# Reshaping a minibinder for FlgN

The target is the flagella synthesis protein FlgN from Marinomonas.

Target sequence: MVPVEPIFARNKELLDSLSTLLDSERDALAQLSPEKILEISEQKQSILDELDSLNIKRHSLLLKFGIIDQKKAEEGQFKAWLQTQLENPRLNDLVLECEILLESCKVKNQSNEQILYIAQKRNKSLLEILKGTDKKSRVYTATGGTKPVSSKHTIGRA

Starting binder: MESKREELKKLAKKAKKEYKIFMKLIKENKDDEEIAEELKFLAIQGLLKSASLHSKWINFIDI

The predicted pose of the binder on its target:
């Protein structure tokens, strides 16, 4: 028995967590809450890193057991091998569940991309208003001071 | 496709590091309300950029 079942079981857990996290992200983006967006960013990074690590581990196991011969066309070779495993209902169930969860995550992610675009536009507009107000007010106030107010303003360009 | 995923991962981590830099600058400039407010929205911009890069990364996940 090729020991890939624990990899898919962990993938399922991570995809389930990602699905829930994407719901939380939608709410955090709508509120433009930096603390929540940061927390979600940390958790997304962790989930995505572990999914990537599991993908590498899966590939190594499939190579070791001769299911795939190189990194080429590994999905086709794996799917063909999985057809020979129809008497292993647990593995086939896990693979199917992972595929369903991944598709659900991609649908939620697509919706969140639209919300993110709106949030980015709003944040950019607020920043431009602050820069515009800042230039007019600071330039007038800074005539009693110096152009260093302008160089502090350029910090935001980094 | 794998090189595109690795590039997105690298850029997302960079954008998150930029957020931390801006938060540190806010503390260093807290007596200048105009600069601190501008830095706040620049920090949020970094977070939103990181989220956008993560969203692109999710599109490349396979199992």
């Amino acid at each position: 028995m090729v020991p890939v079942e624990p990899i898919f079981a962990r993938n399922k857990e991570l995809l389930d967590s990602l699905s829930t996290l994407l719901d939380s992200e939608r709410d955090a983006l709508a509120q433009l809450s930096p603390e929540k967006i940061l927390e979600i960013s940390e958790q997304k990074q962790s989930i995505l890193d572990e999914l990537d690590s599991l993908n590498i581990k899966r590939h190594s196991l499939l190579l070791k057991f001769g299911i795939i011969d190189q990194k080429k066309a590994e999905e086709g070779q794996f799917k063909a091998w999985l057809q020979t495993q129809l008497e292993n209902p647990r593995l086939n169930d896990l693979v199917l569940e992972c595929e369903i969860l991944l598709e659900s995550c991609k649908v939620k992610n697509q919706s969140n991309e639209q919300i993110l675009y709106i949030a980015q536009k709003r944040n950019k507009s607020l920043l431009e208003i602050l820069k515009g107000t800042d230039k007019k007010s600071r330039v007038y106030t800074a005539t009693g001071g110096t152009k260093p107010v302008s160089s502090k303003h350029t910090i935001g360009r980094a | 496709m794998e090189s595109k995923r690795e590039e997105l991962k690298k850029l997302a981590k960079k954008a998150k590091k930029e957020y931390k830099i801006f938060m540190k600058l806010i503390k260093e400039n807290k007596d200048d309300e105009e600069i601190a407010e501008e830095l706040k929205f620049l920090a949020i911009q970094g977070l939103l950029k990181s989220a956008s890069l993560h969203s692109k990364w999710i599109n490349f996940i396979d199992i």

Every structure and effect on binding described here comes from computation, not experiment.

## The binder's second helix

The first round makes E2R, D32S, L42Q and S55T. Binding-wise, this variant is predicted to be essentially unchanged. Binder positions 2 and 32 make no lasting contact in either form, and Q42 still leans on target L127. T55 keeps the backbone hydrogen bond to target N109 but loses the one made by serine's side chain, hinting that this bond is dispensable. The starting design remains the running best.

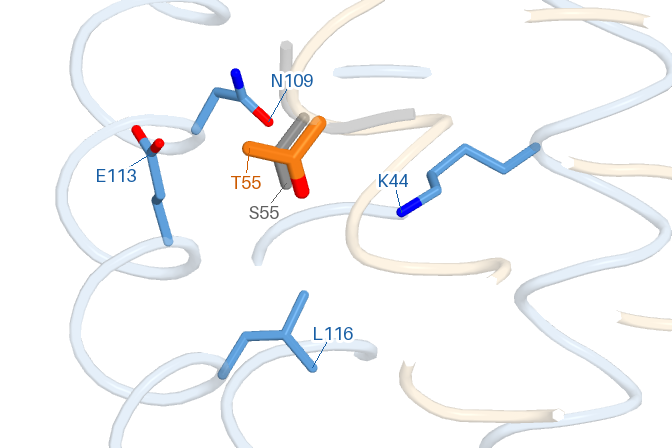
S55T, with the old side chain in gray, the new one in orange, and target K44, N109, E113 and L116 in blue. In every panel, a dashed line is a polar contact in that particular model; the text counts only contacts that most of the models share.

Next, the binder is altered by F41L, H54Q and I61V. Its predicted grip on the target is thereby tightened. Where histidine hydrogen-bonded to target Q45, the more flexible Q54 bonds to target K44 and to both the side chain and backbone of target S41. The binder's L41 still covers target L126, L127 and L130, while V61 keeps target L102 but leaves target L48. The new polar network may explain the gain, though no mutation is tested alone. All three carry forward.

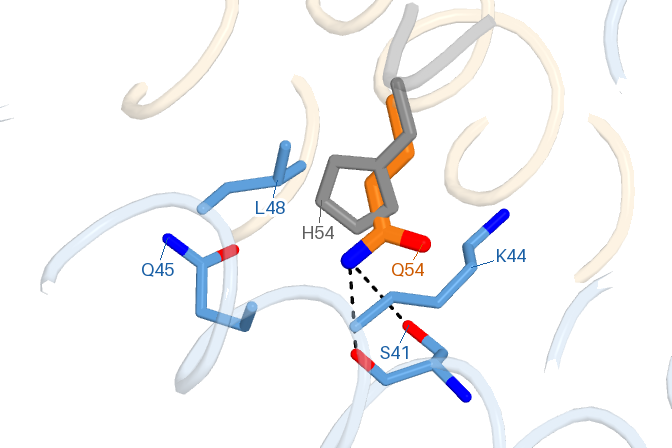
H54Q beside target S41, K44, Q45 and L48.

After I44M and S55A, the computed affinity for the target is higher. M44 meets target P34 and N123, as isoleucine did. A55 gives up the side-chain hydrogen bond to target N109 and retains the backbone one. These contacts do not explain the gain, though alanine's preference for helices may contribute. Both mutations join the running best.

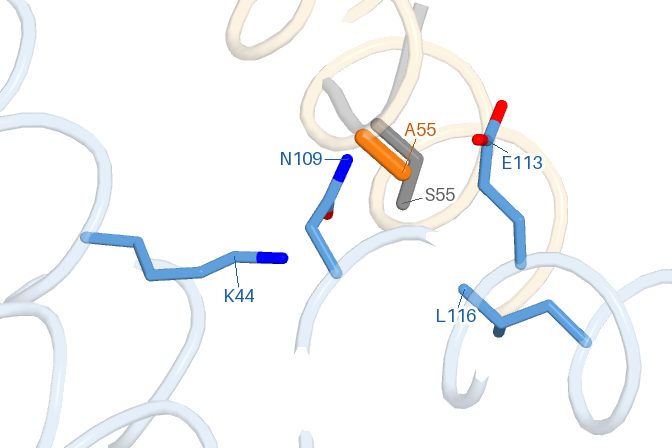
S55A near target N109, E113 and L116.

Combining I35L, E38R, A51P and A55L leaves the binder's modelled hold far looser than that of the running best. The pose shifts, P51 loses alanine's contact with target L116, and L35 loses target I155. The bulkier L55 reaches target N112, and R38 forms a salt bridge with target D134. Proline is a likely culprit, since it lacks the amide hydrogen needed in mid-helix. The set is dropped.

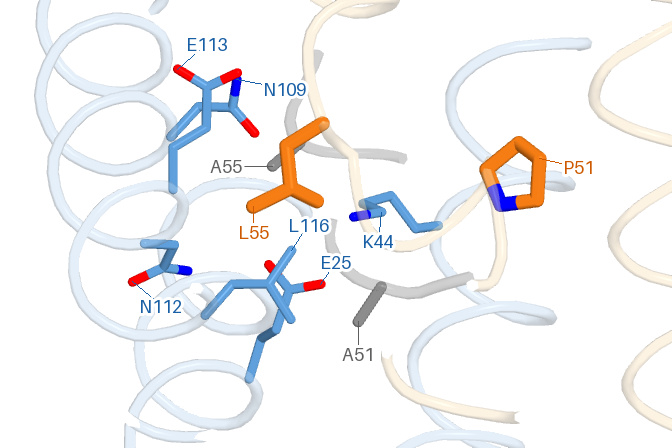
A55L and A51P with target N109, N112, E113 and L116.

The predicted outcome of K9T, L39Y, L41E and A51Y is a greatly destabilized complex. T9 loses the salt bridge to target D49, and Y39 loses target I155. E41 puts a charge against target L126, L127 and L130, probably at a cost in shed water. Y51 touches target E25, I37, I40 and S41 as well as L116, which may mean crowding rather than fit. None is kept.

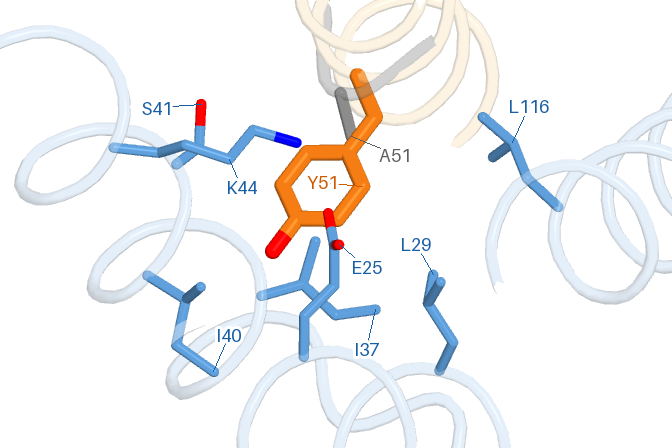
A51Y among target E25, I37, I40, S41 and L116.

## The binder's tail and polar contacts

With E34K and I63V introduced, the binder's predicted affinity falls. Its I63 lay against target L15, C98, E99 and L102, with a backbone hydrogen bond to target R58. Now the binder sits differently, with V63 against target R58 and F78, and the previously free position 34 against target L126 and L130. The altered pose makes blame hard to assign, and the running best stands.

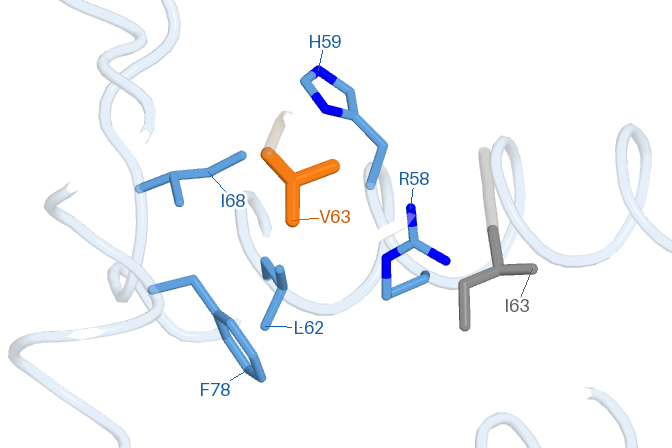
I63V near target R58 and F78, with the old binder laid onto the new pose.

Binding-wise, the variant with E38P and Q54R is about unchanged in the prediction. R54 still hydrogen-bonds to target S41 and trades target K44 for target Q45, so another long polar residue seems to serve. P38 rests on target L130, perhaps tolerated because it lies nearer the start of its helix. Neither is adopted.

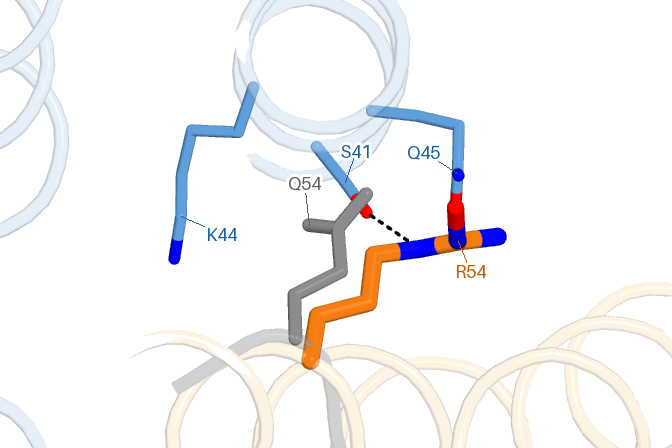
Q54R beside target S41, K44 and Q45.

The binder is then altered by K9I, L39I and I63L. Its modelled grip is thereby loosened. I9 cannot pair with target D49, although binder K13 takes up that salt bridge, and I39 loses target I155. L63 keeps most of the tail's contacts, exchanging target L15 for N11. No single cause stands out, and the set is discarded.

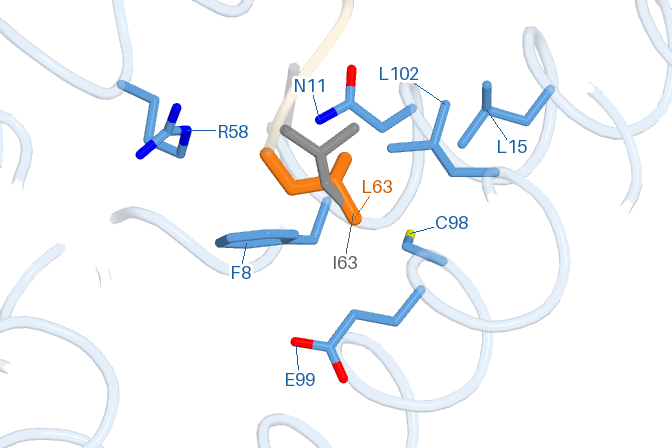
I63L among target N11, L15, R58, C98 and L102.

After E6R, Y19F and Q45N, the expected affinity is about the same. R6 removes a negative charge near target D52, with no evident net benefit. F19 meets target P34 and L38 just as tyrosine did, suggesting that the hydroxyl matters little. Binder N45 withdraws from target L127 and only grazes target N123 and K124. The running best is retained.

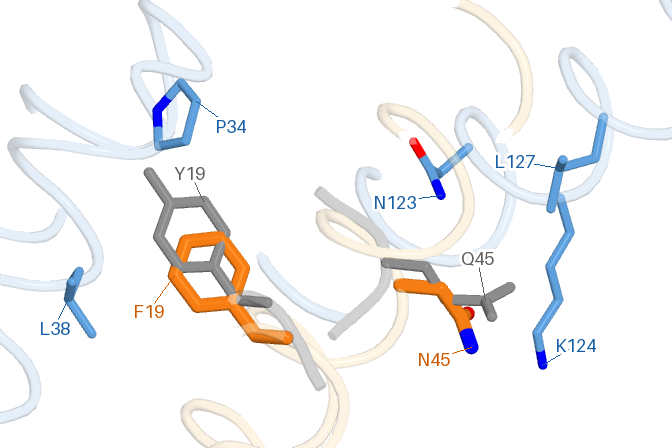
Y19F and Q45N with target P34, L38, N123, K124 and L127.

A round of E38D, L41M, N59H and V61I leaves the predicted hold looser than that of the running best. D38 stays marginal, and M41 loses target L127. H59 gains a hydrogen bond to target E113 and I61 reaches target L48, but the pose shifts and binder I63 loses its backbone bond to target R58. The losses at both ends may outweigh the additions, and nothing carries forward.

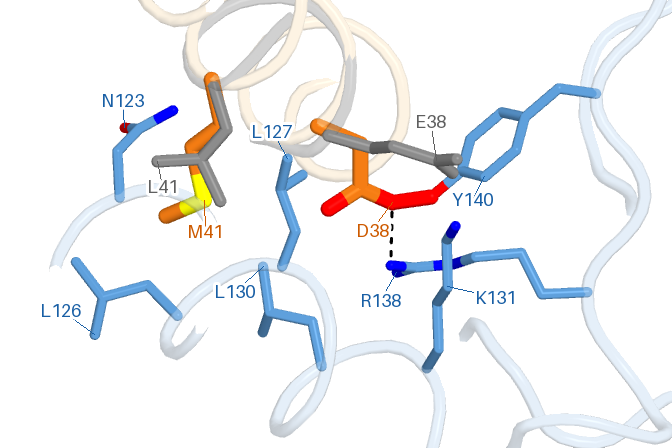
L41M and E38D near target N123, L126, L127 and L130.

The computed outcome of I35K and I63V is a complex of much the same stability. K35 gives up target I155. This time V63 stays beside target C98 and L102, though without the bond to target R58. Valine at the binder's end therefore need not force a different pose. The pair is not kept.

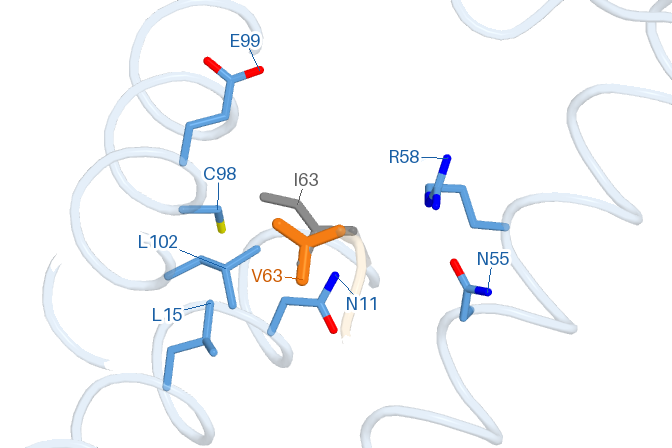
I63V among target N11, L15, R58, C98 and L102.

## The middle of the interface and its flanks

With K20F, E34K, A51V and D62E introduced, the predicted affinity rises. On the first helix, F20 exchanges a salt bridge with target E42 for nonpolar contact with target L38. V51 offers target L116 a slightly larger hydrophobic group. K34 only brushes the target, and E62 loses the salt bridge to target R58. Binder Q54 also adds a hydrogen bond to target Q45. Better packing plausibly drives the gain, but the credit is shared, and all four enter the running best.

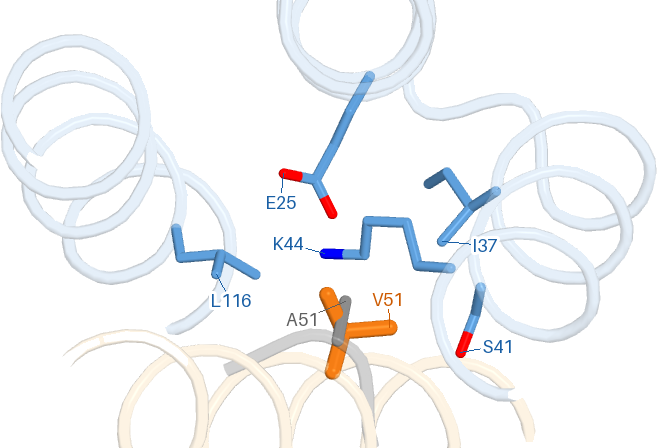
A51V among target E25, I37, S41 and L116.

Binding-wise, the variant with R5I and Q45A is modelled as roughly unchanged. I5 loses the salt bridge to target D52, and the one between binder K9 and target D49 also disappears. Binder position 45 hardly meets the target before or after. These charge pairs seem to add little, perhaps because water competes for them. Neither mutation is retained.

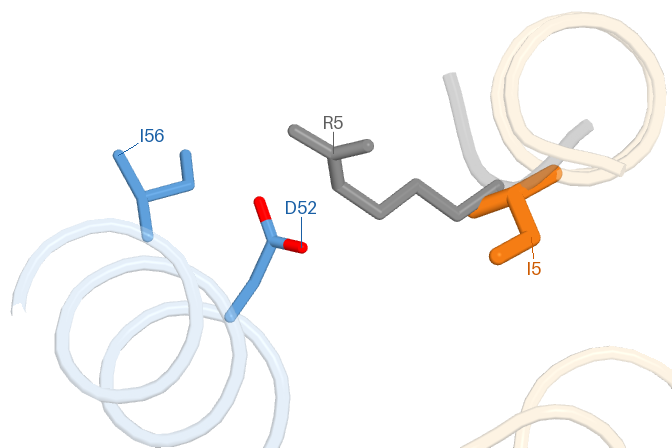
R5I near target D52 and I56.

The binder is next altered by L41F, S52W, Q54K and V61Y. Its predicted grip stays much as it was. F41 adds target L130, W52 lies against target Q120, and Y61 reaches target L51 and hydrogen-bonds to target N55. K54 keeps its bonds to target S41 but loses those to target K44 and Q45. Gains and losses may cancel, and the running best stands.

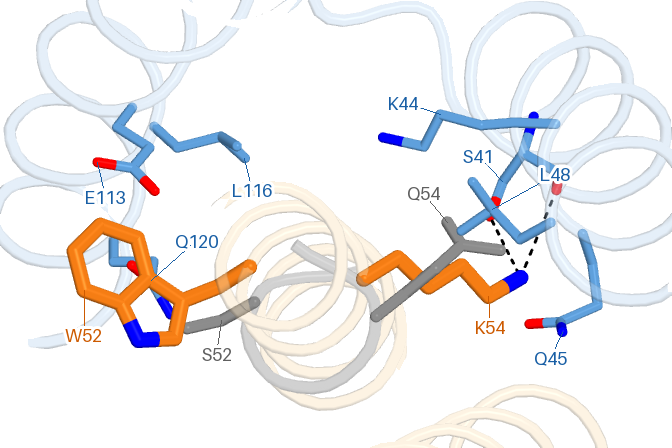
Q54K and S52W with target S41, K44, Q45, L116 and Q120.

After R5N and V61I, the computed affinity is about the same. Losing the salt bridge from binder position 5 to target D52 again shows no clear cost. I61 adds target L48 while keeping target L102, suggesting room for either branched side chain. Both mutations are left behind.

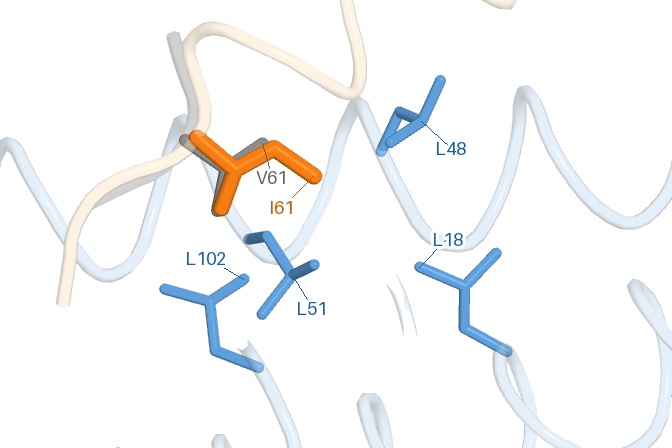
V61I among target L18, L48, L51 and L102.

Making Y19E, F20V, E38D and A55Q leaves the expected hold far looser than that of the running best. E19 and V20 no longer touch target L38, while D38 stays on target L130. Q55 extends to target L116 and hydrogen-bonds to target E25 and the backbone of target N112. Removing the aromatic rings, or confining a larger polar group at position 55, may cost more than those bonds repay. The set is rejected.

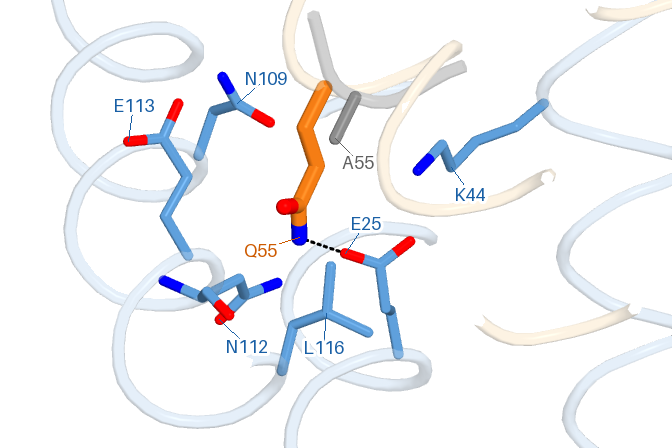
A55Q among target E25, N109, N112, E113 and L116.

## The interface as a whole

The best design overall comes from the twelfth round and is predicted to bind far better than the start. It carries K20F, E34K, F41L, I44M, A51V, H54Q, S55A, I61V and D62E.

Final binder: MESKREELKKLAKKAKKEYFIFMKLIKENKDDEKIAEELKLLAMQGLLKSVSLQAKWINFVEI

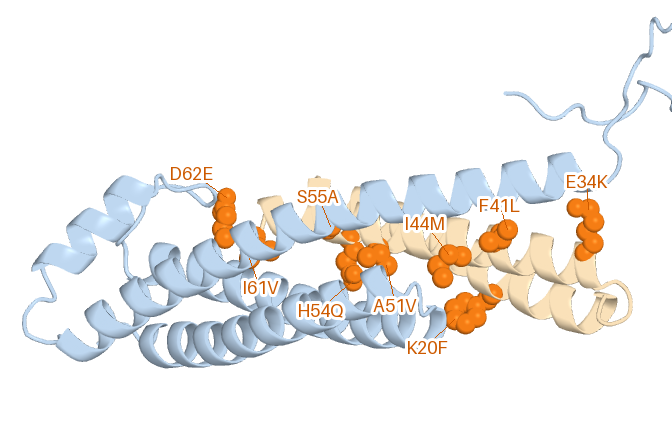
The final complex, with the target in pale blue, the binder in pale orange and side chains that differ from the start as orange spheres.

The predictions favor a hydrophobic stripe along the binder's second helix and tail. Leucine or phenylalanine at 41 covers target L126 and L127, M44 and L47 meet target P34, and V51 meets target L116. Further along, binder W57 and I58 rest on target L48, and V61 and I63 on target L102. From the first helix, F20 helps cover target L38.

Binder position 54 suits a long polar side chain that bonds to target S41, with glutamine retained and arginine or lysine apparently tolerated. Position 55 does best small, its backbone bonded to target N109. The salt bridge from binder R5 appears optional.

The predictions disfavor designs with proline or tyrosine at binder position 51, a negative charge at 41, leucine or glutamine at 55, or no aromatic rings at 19 and 20. Each of these changes comes bundled with others, so each warning is an inference.